Biochemist: A tyrosine beside an arginine marks the largely helical site on our target, the flagellar basal body rod protein FlgB from unclassified Planctomycetota.

The target sequence is MAESARIAEYLEAGLRASSLRQAVIANNIANMATPGFRRSTLPFEKAFAEAVARGKPVDHQAVLRHIVQPRTGDLNPFGNDVHIDTEVGELVKNSMLYTTYARLLNRMYRQMELAMAPPGA

The starting minibinder is DIKELIKELFRFMIKQIRKLKDSLEKAKAKFKSVVDNPKSTTEDYINALKGLQRVRKIYLSNKEDLKEEIKEDGNDELAEIFKEL

Co-folded model of the target and the binder:
């Protein structure tokens, strides 16, 4: 029971972190024609894995501290480092992870609901 | 309690899809406002539009998946909120 509650907590944190990353990627896409814009990324998986390995809580607001501007890519014709093919690829990968968290969390909630049901229901 | 947690999860997912739709519309509007940029090539413009179309496909796929999950859940309130997408 305590282990299941901690797993649900980790799934909730992952869901919220991947939701924040969608916003980061979407902002890059929205600025693909904005001169001087610098793309941001949100690499939260390493910090998340470390917290899980140590049995520590994962705070989705602390994930915001991991937003970074890599500044490693070439400029596009509009004078910024956004490349739409890269951003779409990141969006696809992030969408798959987000969906996985959401489906696992829904399954866990449904299992908890069944465990609380009266006998014979 | 648990039923409310499930409802909040679905509301969160609906909001996420709405945010993706809004972001796509903002990107399209901004891109249209700079379409006459003399420094861009026709190929650069076409590539950007193809990318936005791929984002639209992601949005539609996520929307359809969530529609099916709401239908399986049977919550009429969520189904009505979803129709507004």
């Amino acid at each position: 029971m305590a282990e299941s509650a901690r797993i649900a907590e980790y799934l909730e944190a992952g869901l919220r972190a991947s939701s924040l990353r969608q916003a980061v990627i979407a902002n890059n896409i929205a600025n693909m024609a904005t001169p001087g814009f610098r793309r941001s990324t949100l690499p939260f998986e390493k910090a998340f894995a470390e917290a899980v390995a140590r049995g520590k809580p994962v705070d989705h607001q602390a994930v915001l501290r991991h937003i970074v501007q890599p500044r490693t890519g070439d400029l596009n014709p509009f004078g910024n480092d956004v490349h739409i093919d890269t951003e779409v690829g990141e969006l696809v990968k992030n969408s798959m992870l987000y969906t996985t968290y959401a489906r696992l969390l829904n399954r866990m909630y449904r299992q908890m609901e069944l465990a609380m049901a009266p006998p014979g229901a | 309690d648990i039923k409310e947690l499930i409802k909040e999860l679905f509301r969160f997912m609906i909001k996420q899809i709405r945010k993706l739709k809004d972001s796509l519309e903002k990107a399209k509007a901004k891109f249209k406002s700079v379409v006459d940029n003399p420094k861009s090539t026709t190929e650069d413009y076409i590539n950007a539009l193809k990318g936005l179309q791929r984002v639209r496909k992601i949005y539609l796929s996520n929307k359809e998946d969530l529609k099916e999950e709401i239908k399986e859940d049977g919550n009429d309130e969520l189904a009505e909120i979803f129709k507004e997408l």

Structural biologist: None of these binders has been made or tested; structures and outcomes alike are computed.

Biochemist: What outcome would you anticipate from I2->Y/I6->R, in the binder's first helix?

Structural biologist: Binder I2 rests against target M112, E113 and M116, and I6 against target Y109 and R110. A large decline is predicted. R6 pairs with target E113 but approaches the like-charged R110, which loses its salt bridge to binder D73. These mixed changes don't explain the drop.

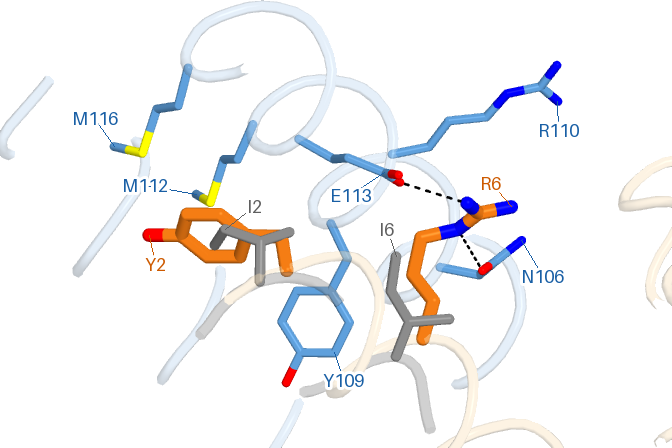
I2->Y/I6->R near target Y109, R110 and E113, with old side chains gray, new ones orange and target residues blue. Only one of the repeated predictions is pictured each time, with dashes for its possible hydrogen bonds; the text goes by what most predictions agree on, which may be fewer bonds.

Biochemist: What would you expect from Q16->N/D65->M/E69->F?

Structural biologist: Binder Q16 hydrogen-bonds to target S19 and Q22; on the second helix, D65 grazes target R103 and E69 pairs with it. I expect much weaker binding. No reliable pose emerges; losing E69 may matter, but no replacement is isolated.

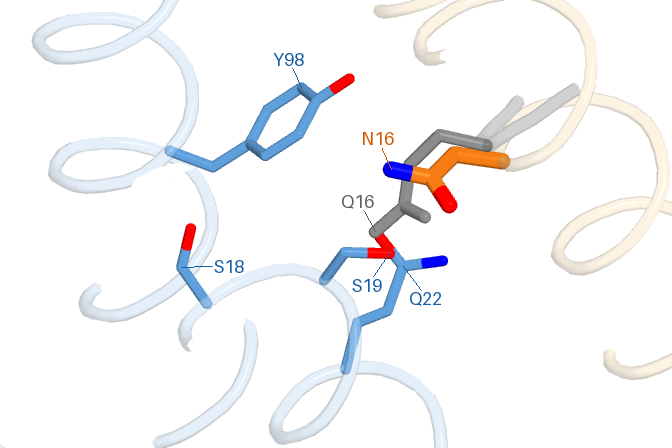
Q16->N laid onto the parent's pose, near target S19, Q22 and Y98.

Biochemist: Is K19->R/K30->P/E69->P a gain or a loss?

Structural biologist: Binder K19 brushes target Q22, K30 hydrogen-bonds to target N31, and E69 pairs with target R103. Seemingly a heavy loss, as modelled. The placement becomes uncertain, plausibly because prolines disrupt both helices.

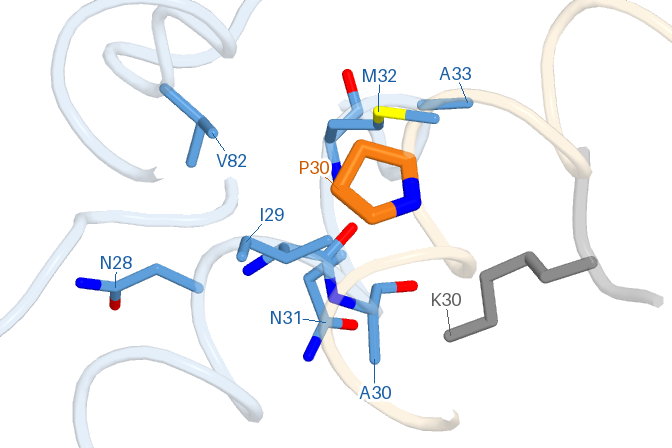
K30->P laid onto the parent's pose, near target A30, N31 and M32.

Biochemist: Is binding preserved, improved or reduced following F12->E/R54->L?

Structural biologist: Binder F12 nestles among target L15, R16, S19 and Y98, while R54 pairs with target D85. Predicted binding is sharply reduced. No convincing complex forms, perhaps because aromatic packing and a salt bridge disappear together.

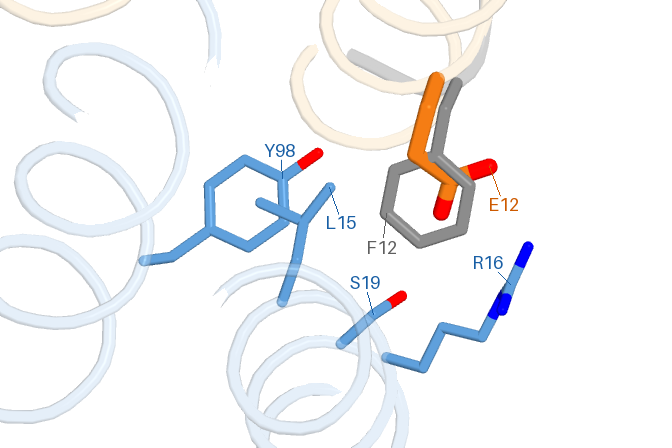
F12->E with target L15, R16, S19 and Y98.

Biochemist: What would you anticipate from G51->L/I58->V?

Structural biologist: Binder G51 skims target I84 and V88; I58 meets target L91 and V92. A steep predicted decline. The binder docks differently, with L51 by target Y109 and V58 by target E12, suggesting the original fit is disfavored.

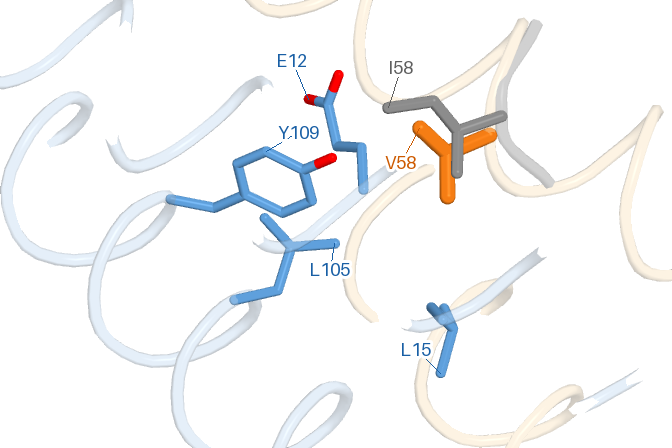
I58->V, with the old binder laid onto the new pose, near target E12 and L15.

Biochemist: What should I6->R/M13->I/D65->M do to binding?

Structural biologist: Binder I6 contacts target Y109 and R110, M13 meets target A102, and D65 hardly reaches target R103. Probably strengthen it, the predictions say. The pose shifts: R6 bonds with target N106 and E113, I13 keeps target A102, and M65 lies across target T99, A102 and R103. That added packing may help, though the replacements share the credit. This candidate becomes the parent sequence.

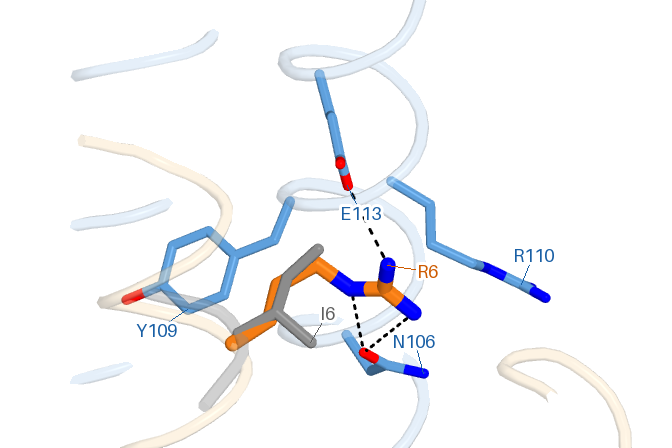
I6->R with target N106, Y109, R110 and E113.

Biochemist: On that parent, is I2->Y/Q16->N a gain or a loss?

Structural biologist: Binder I2 touches target Y109, M112, E113 and M116; Q16 hydrogen-bonds to target S19 and Q22. A predicted gain. Y2 keeps the same neighbors, while N16 hydrogen-bonds to target S19, Q22 and Y98. The broader ring and shorter amide may fit more closely. Both join the parent sequence, so Y2 and R6, unfavorable together earlier, apparently depend on context.

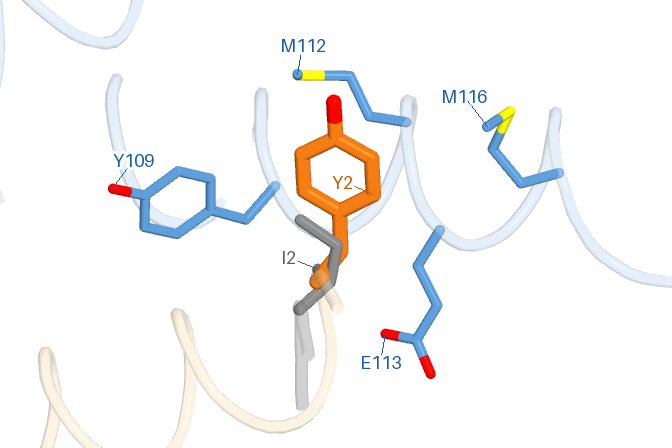
I2->Y with target Y109, M112, E113 and M116.

Biochemist: Does L20->I/I70->A preserve, improve or reduce binding?

Structural biologist: Binder L20 leans on target Q22; I70 has no lasting target contact. Computed binding is greatly reduced. I20 keeps its partner, but binder F31 loses target I29 and V88. Altered packing within the binder could be responsible.

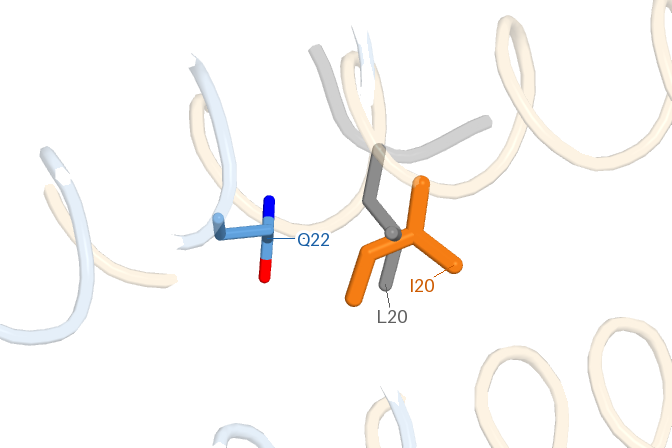
L20->I beside target Q22.

Biochemist: If you tried Y2->V/F10->T/K30->W, what would you anticipate?

Structural biologist: Binder Y2 covers the patch around target M112, F10 touches target N106, and K30 hydrogen-bonds to the backbone of target A30. A large modelled decline. V2 misses target M116, T10 makes no steady contact, and W30 meets target M32 and I84 without that bond. Each loss may contribute.

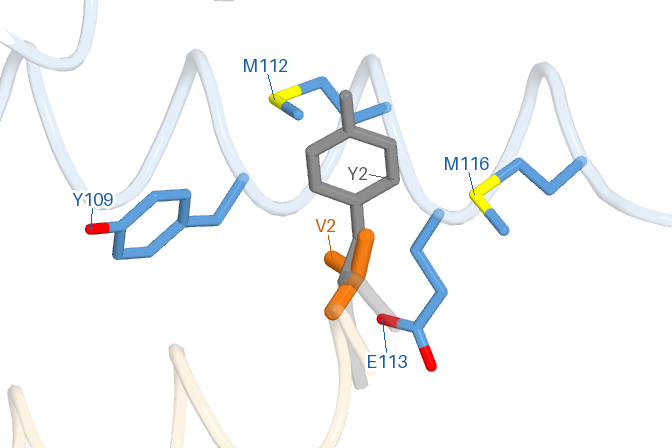
Y2->V with target Y109, M112, E113 and M116.

Biochemist: What would K19->V/A27->V do, if anything?

Structural biologist: Binder K19 now lacks a steady partner, and A27 grazes target I29. I expect it to weaken binding. Both valines only brush the target, while binder F12 loses target R16 and F31 loses target I29, possibly outweighing gains elsewhere.

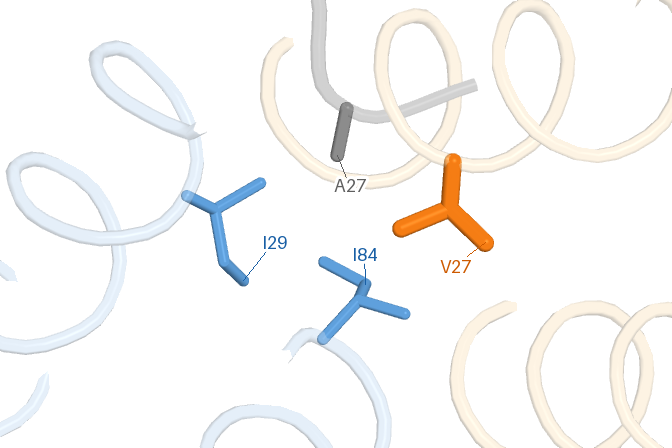
A27->V near target I29 and I84.

Biochemist: Is the K30->D/E68->Q candidate a gain or a loss?

Structural biologist: Binder K30 engages target A30 and M32; E68 pairs with target R103. A large loss is predicted. D30 retains only target M32, and Q68 disengages. Binder E69 picks up the salt bridge, apparently without compensating.

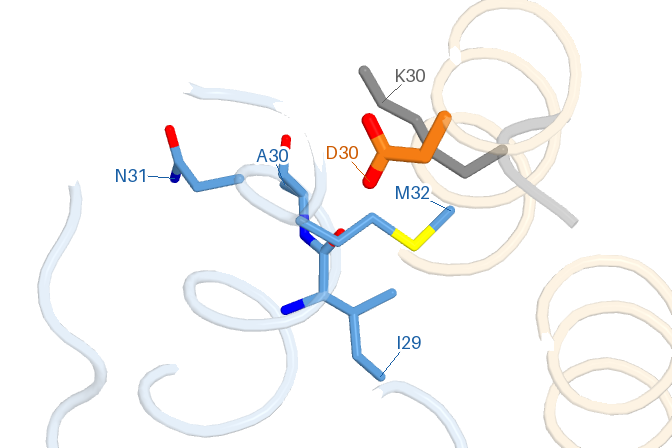
K30->D with target I29, A30, N31 and M32.

Biochemist: Is binding preserved, improved or reduced with S23->I/G51->L/E72->A?

Structural biologist: Binder S23 skims target A26, G51 skims target V88, and E72 pairs with target R110. Reduced, by prediction. I23 reaches target A26 and L91, and L51 meets target I84, D85 and V88, but A72 cannot form the salt bridge. The extra packing may not repay the lost polar contacts.

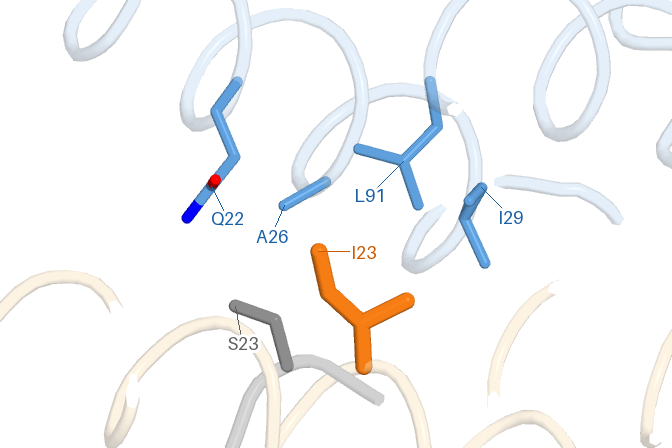
S23->I with target Q22, A26, I29 and L91.

Biochemist: What outcome would Y2->H/N16->Q/V34->E bring?

Structural biologist: Binder Y2 sits by target M112, N16 bonds to target S19, Q22 and Y98, and V34 brushes target M32 and I84. A severe predicted decline. Without a dependable pose the cause is unclear, though glutamate may suit those nonpolar neighbors poorly.

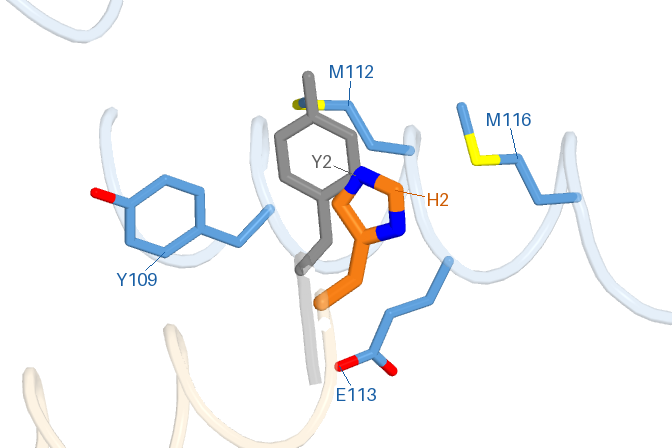
Y2->H with target Y109, M112, E113 and M116.

Biochemist: How would you expect Y2->F/F10->G/L20->F to affect binding?

Structural biologist: Binder Y2 holds that same patch, F10 meets target N106, and L20 meets target Q22. It is expected to weaken it greatly. No trustworthy arrangement appears; glycine might loosen the first helix, so the missing hydroxyl cannot be singled out.

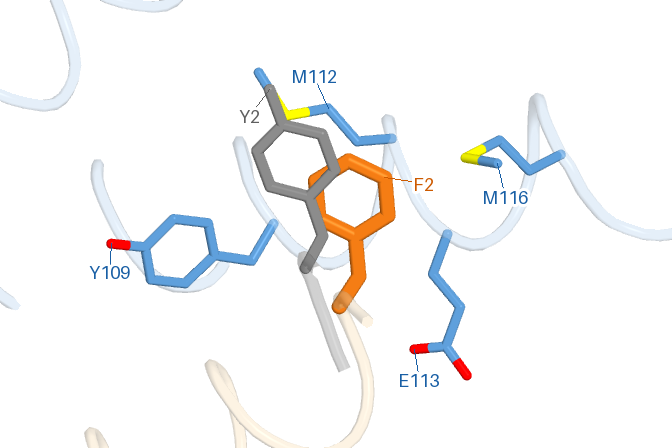
Y2->F with target Y109, M112, E113 and M116.

Biochemist: Would Y2->L/K30->Q/M65->Q be a gain or a loss?

Structural biologist: Binder Y2 reaches from target Y109 to M116, K30 holds target A30, and M65 spans target T99, A102 and R103. Seemingly a major loss, as computed. Q30 bonds to the target backbone at A30 and A33, but L2 loses target Y109 and Q65 scarcely makes contact. Reduced packing is a plausible cause.

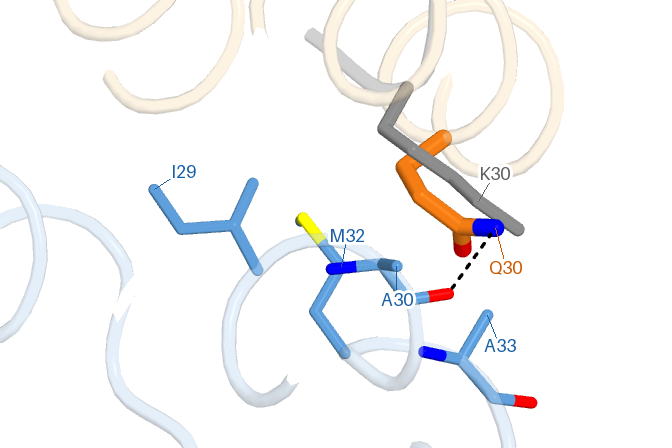
K30->Q with target I29, A30, M32 and A33.

Biochemist: Following L9->Y/A27->L/E72->D, is binding preserved, improved or reduced?

Structural biologist: Binder L9 lies against target L105, N106 and Y109, A27 grazes target I29, and E72 pairs with target R110. Strongly reduced, in the prediction. Y9 adds target L15 and A102, L27 meets target I29 and I84, and D72 keeps the salt bridge. However, binder I13 loses target A102 and F31 loses target I29 and M32, suggesting the bulkier residues displace their neighbors.

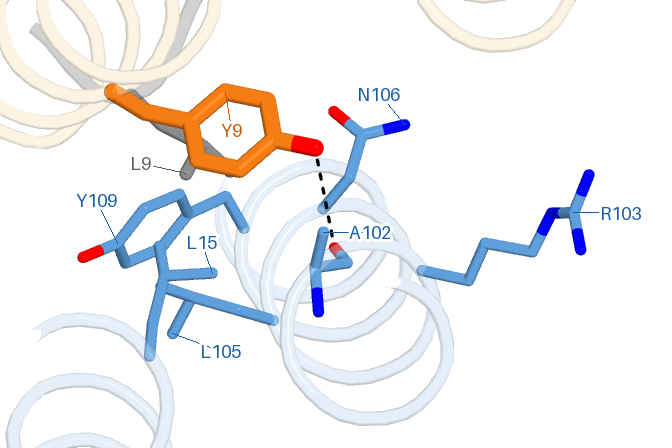
L9->Y with target L15, A102, L105, N106 and Y109.

Biochemist: Which candidate is best overall?

Structural biologist: The one carrying I2->Y/I6->R/M13->I/Q16->N/D65->M, which has a confidently modelled interface and is predicted to bind better than the start: DYKELRKELFRFIIKNIRKLKDSLEKAKAKFKSVVDNPKSTTEDYINALKGLQRVRKIYLSNKEMLKEEIKEDGNDELAEIFKEL

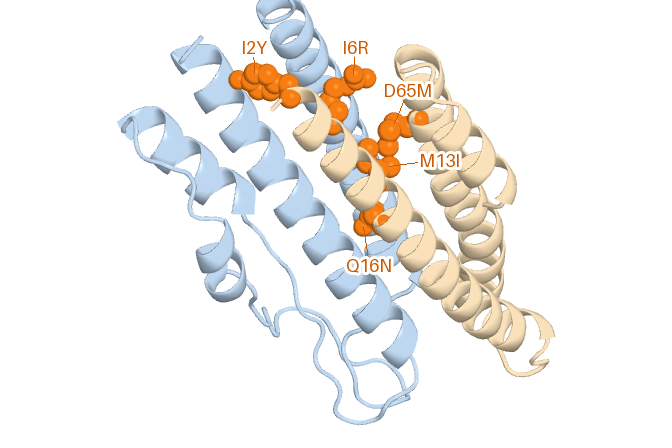
The whole complex, target pale blue and binder pale orange, with side chains changed from the start as orange spheres.

Biochemist: What does this target want from a binder?

Structural biologist: The predictions favor nonpolar packing along both binder helices: Y2 and L9 around target Y109, F12 against target L15 and Y98, F31 by target I29 and M32, I58 on target L91 and V92, and I13 and M65 at target A102. Polar partners complete the fit: a short amide at binder position 16 for target S19, Q22 and Y98, K30 for the target backbone, R6 for target E113, and glutamates at binder positions 68 and 72 for target R103 and R110.

They disfavor introducing proline or glycine into the helices, putting charge at binder position 12, removing those glutamates, and adding bulk that displaces existing contacts. Because the replacements come in groups, each preference is an inference that may depend on the surrounding sequence.